The surface this binder covers, on the enzyme proline iminopeptidase, is a mixed one. Aromatic rings and prolines offer places for nonpolar side chains to rest, while arginine, lysine and histidine offer partners for acidic and polar groups. Part of it is helix and part is loop.

The target, as modelled: MGYYIQVESEVKLFVEDLNPQSNDVIVFLHGWPGSHKLFEYQFNCLPKMGYRCIGIDQRGFGQSDKPVTGYDYDRLADDVSAVLCALDLDHVTLLGHSTGGAIAVRYMARYHQERVSRLVLCAAAAPSLIRRSYFPYGQTKETVEKIIQDTYEDRPNMLRGFGNLFFYQHITEAFSDWFFQLGLQAAGWATAEIAKTWLLEEELFEDLKRIHAPTLILHGIHDQVCYFPLAKAQQHAITNSILIPFRDSGHGLFYEEKDKFNQELMTFICGNNEAI

The binder is a minibinder of 94 residues, and the starting design reads: MLLRIVGALMGIEFPFGDEEEEEEFEEELEEKLEEKFGDDWEVFLEVGEEILEEDEDLSFSELQDELLEAFDEYDLDFDEFYDVMWEVVNEFFE

Folding the sequences together gives this model.
Amino acid sequence: MGYYIQVESEVKLFVEDLNPQSNDVIVFLHGWPGSHKLFEYQFNCLPKMGYRCIGIDQRGFGQSDKPVTGYDYDRLADDVSAVLCALDLDHVTLLGHSTGGAIAVRYMARYHQERVSRLVLCAAAAPSLIRRSYFPYGQTKETVEKIIQDTYEDRPNMLRGFGNLFFYQHITEAFSDWFFQLGLQAAGWATAEIAKTWLLEEELFEDLKRIHAPTLILHGIHDQVCYFPLAKAQQHAITNSILIPFRDSGHGLFYEEKDKFNQELMTFICGNNEAI
Amino acid sequence: MLLRIVGALMGIEFPFGDEEEEEEFEEELEEKLEEKFGDDWEVFLEVGEEILEEDEDLSFSELQDELLEAFDEYDLDFDEFYDVMWEVVNEFFE
């Protein structure tokens, strides 16, 4: 059941809310340049297993409003807080994929883990999507700058190229076209502004160290967007974490190894139940 | 060649601008990998060198995928490999 939540005076986010009677809540934050629909294979399974699954379309993406500003991690985390508050949610599992993982990390640090009992980082773009003089892992600055340039010049072509990096396993032409259409639904300026945030943001390194909640880190070893060492950096910084590598996945592990992904997620939630 | 193989396995391009610094890093890396994994690592390294000799123009992504597939065929513990690499890289680059 889909509805809108106002997160700023002129910005509303679309929320997909499945099995709303359950108290076992998972909140899903999608990556760039997708929408909550990326989690179709979780939504096909987890509500039937008794979980309330809440997918948030980030500002600029999916069915949410597409303001021209507000693509820094502070604002994106404030949006998450506004949704959790509006729904009066507490003790949730917060799951973030890619950029959605970076947003989840910022949320945990900025809001002192309020309302969140468990964190799940899936191919998360933290502590840094790009390599830096003090962090040799990740994409080059030049690669991201080209994505920004191509977004302004021919975003559909950029999205096709990005789709080729996203999955390690074979995907059908129909699936590839569907994934491409999700990216087209995003605003061009949101696409570019998020990429600029990847270049500018350095506080995620310290944010990770502030996370104390039980944390599950799921990462494909063939990931060509967020290279696997980022998961090792997350594991090193978050004392209460478990890293599970996905040996047959790239960046789209929630699809490529969907049964393992769903099982590991359920096992983690069951093993880390915070009963009131 | 070593740095290219290891870099592809880890998804990292090593930013050396100094041949002496690069050689020092390579020597430490090879020593640690040989100490931990012994002959199994040396056999894998030969396979990696054959892959590079056969197709010098592999993209970073293509090389990474081939090396990771070959890695699965050898008796090397993936998590231990990344721990060794993590230690060496972080100590060297701060």

All structures and all effects on binding described here are computed: they are reasonable guesses from a prediction model, not laboratory measurements.

In the starting model, three parts of the binder meet the target. The loop after helix 1 sets Ile12 against the target's Tyr137, and the backbone of Glu13 hydrogen-bonds to the target's Arg131. Helix 4 places Ser61, Asp65, Leu68 and Asp72 near the target's Gln224, Tyr168, Ile221, His222 and Arg247. Helix 5 lays Phe78, Tyr82, Trp86, Val89 and Phe93 along a stretch that includes the target's Phe228, Lys232, His236, Pro136 and Tyr137. Two more residues on helix 5 add polar contacts: Asp83 forms a salt bridge with Lys232, and Asn90 hydrogen-bonds to Tyr137. Each variant below is compared with the running best, which at the outset is this design.

Look at aspartate 72 to glutamate, on helix 4. Predicted call: it does nearly nothing to binding. Asp72 forms a salt bridge with the target's Arg247, and Glu72 forms the same one. The likely reason is that both side chains carry the same negative charge, and the extra length costs nothing noticeable. The running best stays as it is.

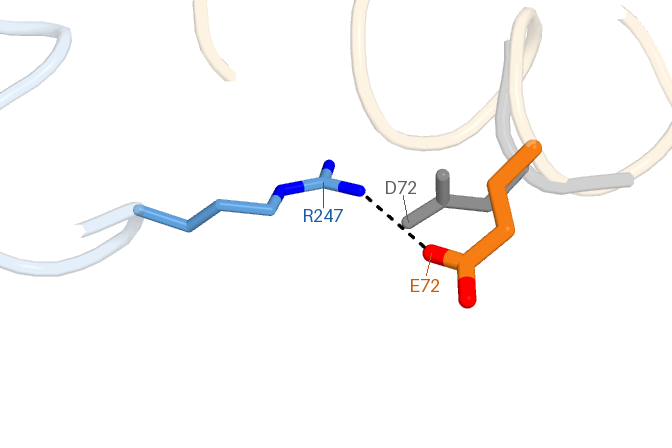
Aspartate 72 to glutamate beside the target's Arg247, with the old binder laid onto the new pose; the old side chain is gray, the new one orange and the target's residue blue. Here and below, any dashes link polar atoms that lie close in one sampled model; the description keeps to bonds found in a majority of the models.

Note on isoleucine 12 to alanine, in the loop, together with glutamate 69 to asparagine, on helix 4: predicted binding goes up. The smaller Ala12 still rests on the target's Tyr137. Glu69 has no steady partner on the target, whereas Asn69 hydrogen-bonds to the target's Tyr168. That new polar contact may help, but the two substitutions arrive together and the gain cannot be divided between them. Both are carried forward in the new running best.

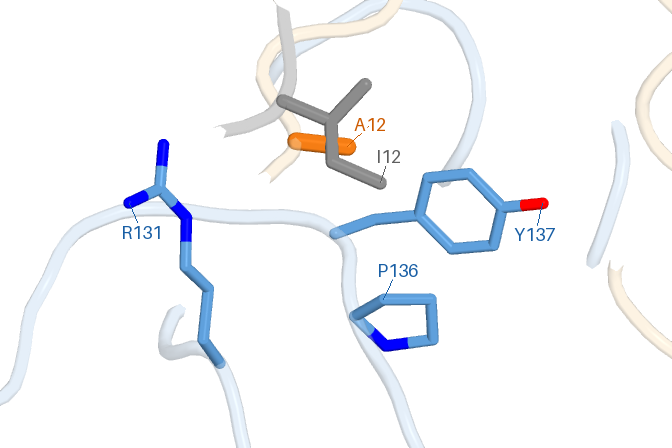
Isoleucine 12 to alanine, with the target's Arg131, Pro136 and Tyr137.

Due to methionine 10 to serine, on helix 1, and leucine 68 to alanine, on helix 4, the interaction is predicted to be severely undermined. In the running best, Met10 lies against the target's Tyr137 and Pro229, and Leu68 against the target's His222. The model settles on no trustworthy placement for the variant, so its new contacts cannot be read. Both substitutions remove nonpolar bulk, which plausibly weakens the fit, though neither can be blamed alone. The running best is kept.

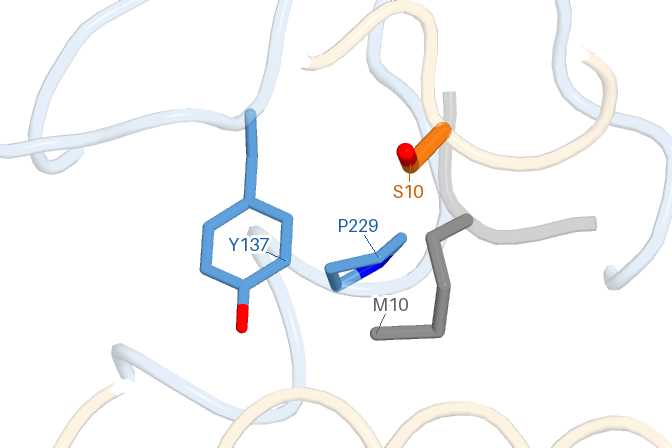
Methionine 10 to serine, with the variant laid onto the earlier design's pose and the target's Tyr137 and Pro229 drawn.

Look at glycine 11 to leucine, in the loop. Predicted call: it reduces binding. Gly11 shares a backbone-to-backbone hydrogen bond with the target's Gly138, and this is gone in the variant. Leu11 gains contact with the target's Tyr227, while the neighboring Met10 loses the target's Pro229. Glycine has no side chain, so leucine's added bulk may disturb a close approach there. The substitution is not carried forward.

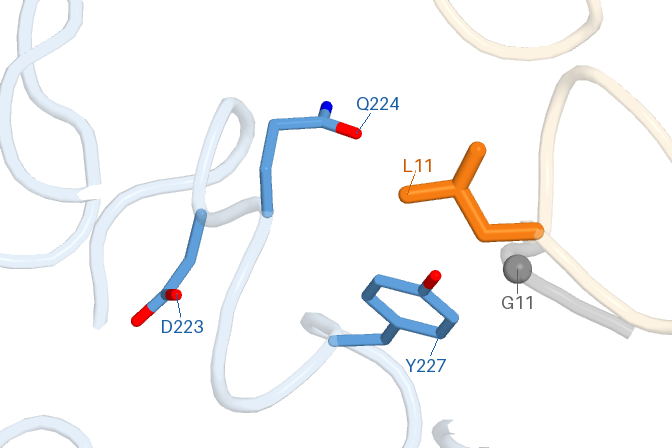
Glycine 11 to leucine, with the target's Asp223, Gln224 and Tyr227.

Note on methionine 10 to phenylalanine, on helix 1, with phenylalanine 14 to histidine, in the loop: predicted binding goes down, and by a large margin. Phe10 keeps Met10's contacts with the target's Tyr137 and Pro229. Phe14 rests on the target's Pro136, but His14 finds no steady partner. Histidine is more polar than phenylalanine and may suit that nonpolar spot less well. Still, the variant does not separate the two effects, and the running best stands.

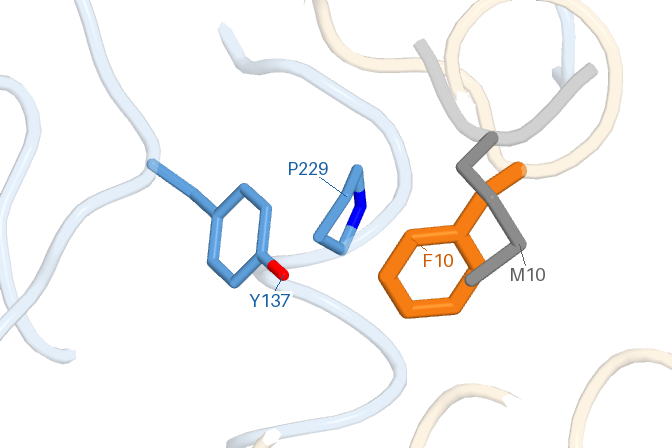
Methionine 10 to phenylalanine, with the old binder laid onto the new pose and the target's Tyr137 and Pro229 drawn.

Due to glutamine 64 to glutamate, on helix 4, and tyrosine 82 to asparagine, on helix 5, the interaction is predicted to be heavily undermined. Before the change, Gln64 touches the target's Tyr227, and Tyr82 covers the target's Phe228, Pro229 and Lys232. Afterward the predicted placement is too uncertain to assign contacts to either new residue. Losing the large aromatic ring of Tyr82 is a plausible part of the cause, but the added charge at 64 may matter too. The running best is unchanged.

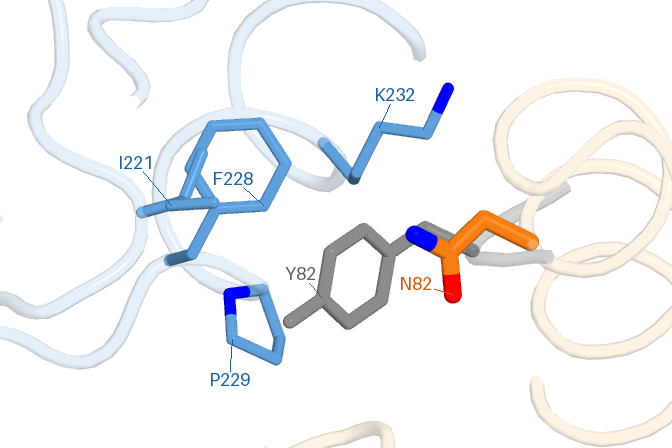
Tyrosine 82 to asparagine, with the target's Ile221, Phe228, Pro229 and Lys232.

Look at glutamate 13 to proline, in the loop. Predicted call: it enhances binding. Glu13 has a salt bridge with the target's Arg131, and the variant gives it up. Pro13 instead rests on the target's Tyr227, which Ala12 now touches as well, and the backbone of Pro15 hydrogen-bonds to Arg131. Elsewhere, Met10 loses Pro229, Phe78 loses Ile221 and Asp83 loses its salt bridge with Lys232. A fair inference is that nonpolar proline suits the aromatic Tyr227 well enough to outweigh these losses. Pro13 joins the running best.

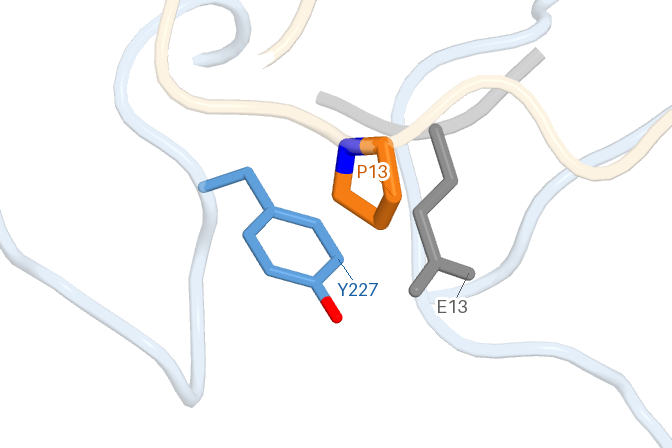
Glutamate 13 to proline beside the target's Tyr227, with the old binder laid onto the new pose.

Note on aspartate 72 to glutamate, now in the background that carries Pro13: predicted binding stays about where it was. The salt bridge with the target's Arg247 is again present before and after, consistent with the shared negative charge being what counts. The binder's Phe60 loses its contact with the target's Gln224, with no visible penalty. Asp72 remains in the running best.

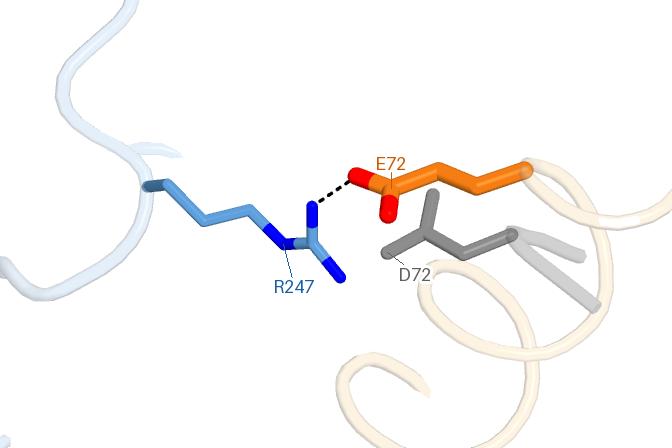
Aspartate 72 to glutamate in the Pro13 background, with the target's Arg247.

Due to glutamine 64 to tryptophan, on helix 4, the interaction is predicted to be greatly undermined. Gln64 hydrogen-bonds to the backbone of the target's Ile221 and to the target's His222. Trp64 drops both bonds and lies against the target's Ile221 and Phe228 instead. The whole pose shifts: Ala12 and Pro13 lose the target's Tyr227, although Asp83 regains its salt bridge with Lys232. Tryptophan's much greater size is the likely reason for the shift. This substitution stands alone, so the loss belongs to it, and Gln64 stays.

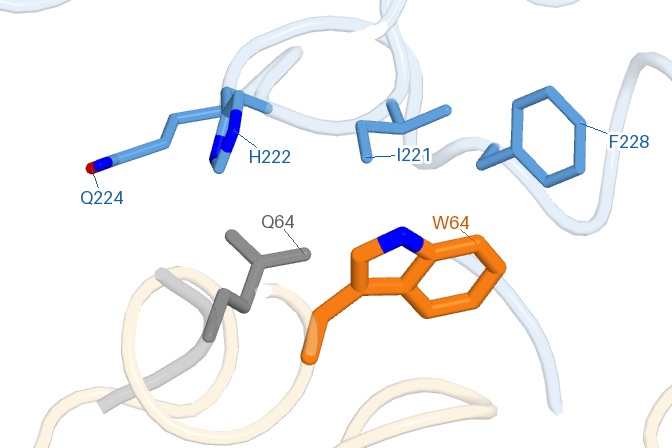
Glutamine 64 to tryptophan, with the target's Ile221, His222, Gln224 and Phe228.

Look at aspartate 65 to glutamate, on helix 4, combined with tyrosine 82 to leucine, on helix 5. Predicted call: the pair reduces binding. Asp65 hydrogen-bonds to the target's Tyr168. Glu65 switches to the target's His222 and Arg247, and also sits close to the target's Asp248, where like charges may repel. Leu82 still touches the target's Phe228 and Lys232, as Tyr82 does, but without an aromatic ring. The variant cannot say which substitution does the harm, and neither is kept.

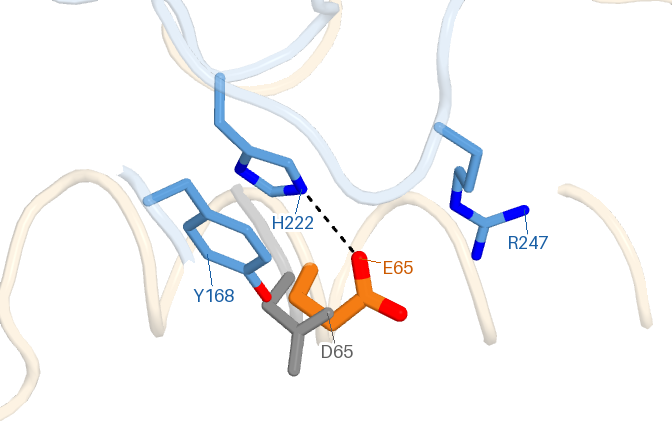
Aspartate 65 to glutamate, with the target's Tyr168, His222 and Arg247.

Note on leucine 68 to phenylalanine, on helix 4: predicted binding stays roughly put. Leu68 only grazes the target's Ile221 and Arg247, while Phe68 makes fuller contact with Ile221. Asn90 gains contact with the target's Tyr137, and Val89 loses the target's Pro136. A larger nonpolar side chain seems to be tolerated here without paying for itself. The running best keeps Leu68.

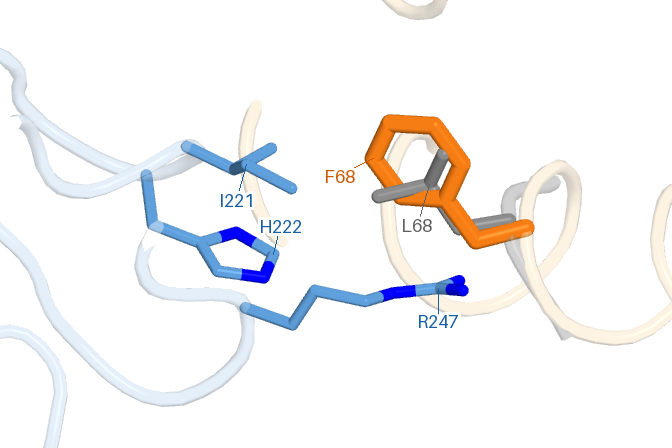
Leucine 68 to phenylalanine, with the target's Ile221, His222 and Arg247.

Due to leucine 68 to tryptophan, at the same position, the interaction is predicted to be undermined. Trp68 makes fuller contact with the target's Ile221 and Arg247 than Leu68 does, so the contacts by themselves do not explain the loss. Tryptophan is bulkier than phenylalanine, and its size may be more than this spot accommodates. Leu68 is kept again.

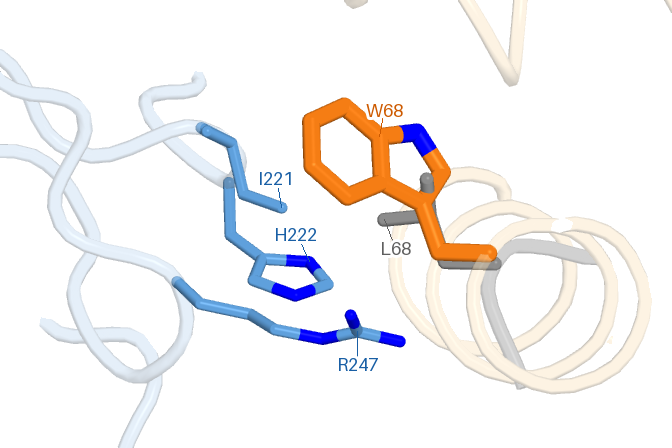
Leucine 68 to tryptophan, with the target's Ile221, His222 and Arg247.

Look at phenylalanine 81 to leucine, on helix 5. Predicted call: it enhances binding. Neither Phe81 nor Leu81 has a steady contact with the target. Elsewhere, Asn90 gains a hydrogen bond to the target's Tyr137, but Phe60 loses Gln224, Asp72 loses its salt bridge with Arg247 and Val89 loses Pro136. The contacts do not account for the improvement. Leu81 is carried forward in the new running best.

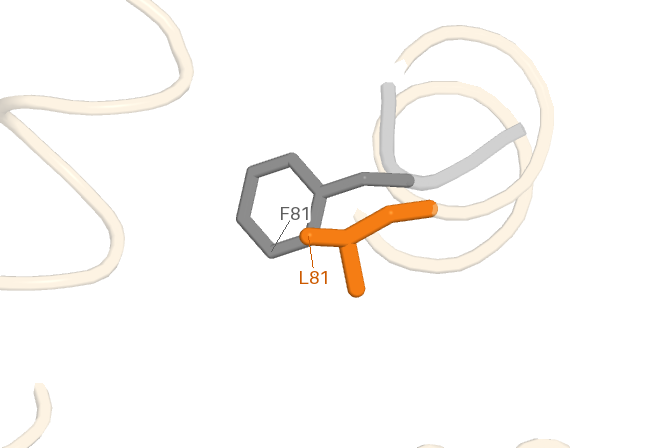
Phenylalanine 81 to leucine, where no target residue is close enough to be drawn.

Note on phenylalanine 14 to leucine, in the loop, with asparagine 90 to threonine, on helix 5: predicted binding goes down. Phe14 covers the target's Pro136 and Tyr137, whereas Leu14 only brushes Tyr137. Thr90 still hydrogen-bonds to Tyr137, through its backbone as well as its side chain. Asp72 and Asp83 regain salt bridges with the target's Arg247 and Lys232, which evidently does not rescue the variant. The missing aromatic ring at 14 is a reasonable suspect, but the pair leaves this unproven. Phe14 and Asn90 stay.

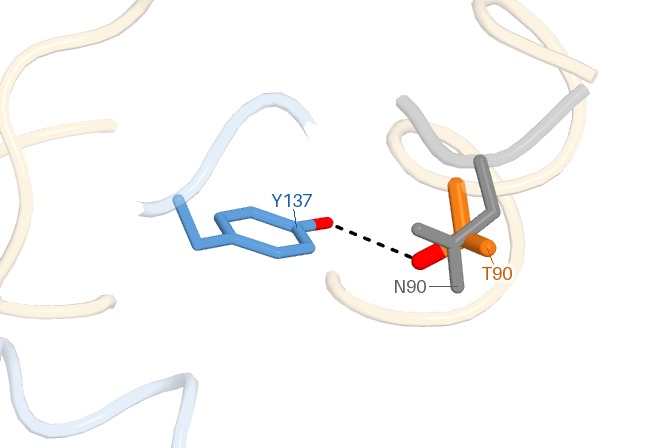
Asparagine 90 to threonine, with the target's Tyr137.

Due to aspartate 72 to glutamate, on helix 4, and tryptophan 86 to phenylalanine, on helix 5, the interaction is predicted to be essentially undisturbed. Asp72 has no steady partner in the running best, and Glu72 regains the salt bridge with the target's Arg247. Phe86 still covers the target's Tyr137, Lys232, Ala233 and His236, but loses Pro229 and the hydrogen bond to His236. Phenylalanine's remaining aromatic surface may be enough, or one change may offset the other. The running best stays as it is.

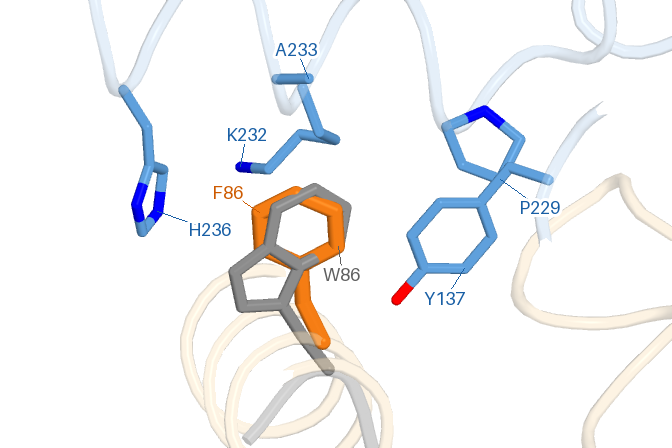
Tryptophan 86 to phenylalanine, with the target's Tyr137, Pro229, Lys232, Ala233 and His236.

Look at leucine 68 to lysine, on helix 4, with valine 89 to alanine, on helix 5. Predicted call: the pair greatly reduces binding. Lys68 barely meets the target's Arg247 and no longer touches Ile221; two positive charges there are a poor match. Ala89 only skims the target's Tyr137, which Val89 covers properly. Asn69 also loses its hydrogen bond to Arg247. Any of these may contribute, and the variant does not rank them. Neither substitution is kept.

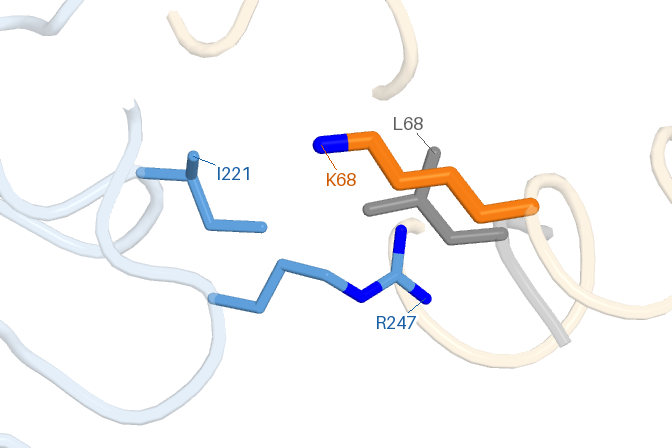
Leucine 68 to lysine, with the target's Ile221 and Arg247.

The overall best is therefore the design carrying Ala12, Asn69, Pro13 and Leu81, predicted to bind far better than the starting design: MLLRIVGALMGAPFPFGDEEEEEEFEEELEEKLEEKFGDDWEVFLEVGEEILEEDEDLSFSELQDELLNAFDEYDLDFDELYDVMWEVVNEFFE

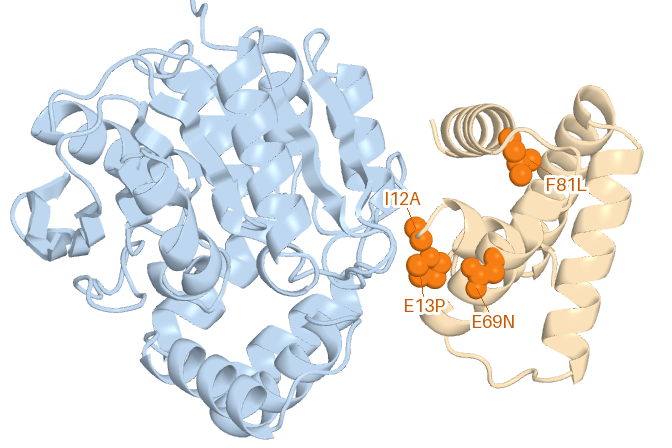
The whole final complex, with the target pale blue, the binder pale orange and the side chains that differ from the start shown as orange spheres.

The model is confident of this interface, and its predictions favor a few habits against this target. In the loop, they favor compact, nonpolar residues near the target's Tyr137 and Tyr227: proline at 13 is the clearest case, and alanine at 12 belongs to a pair that helps. Glycine at 11 is best left bare. Met10 and Phe14 look worth keeping, since every variant that changes them fares worse, though always with a second substitution present.

On helix 4, position 64 calls for glutamine, whose side chain can hydrogen-bond to Ile221's backbone and to His222; tryptophan there is costly. Asparagine at 69 offers a polar partner for Tyr168 or Arg247. Position 68 accepts leucine or phenylalanine but not tryptophan, while alanine and lysine appear only in pairs that fail badly. Aspartate and glutamate are interchangeable at 72. Asp65 is safer kept, with its evidence tied to a change at 82.

On helix 5, the predictions favor broad side chains over the target's Phe228, Lys232 and His236: tyrosine at 82, and tryptophan at 86, where phenylalanine also seems acceptable. Val89 and Asn90 both serve Tyr137, and their replacements appear only in losing pairs. Leucine at 81 helps for reasons the contacts do not show.

What to avoid, then, is bulk at 11 and 64, and, more tentatively, lost nonpolar cover at 10, 14 and 82 or a positive charge facing Arg247. A longer list of contacts is no guarantee either: tryptophan at 68 gains contact and still loses ground, while proline at 13 gives up a salt bridge and comes out ahead.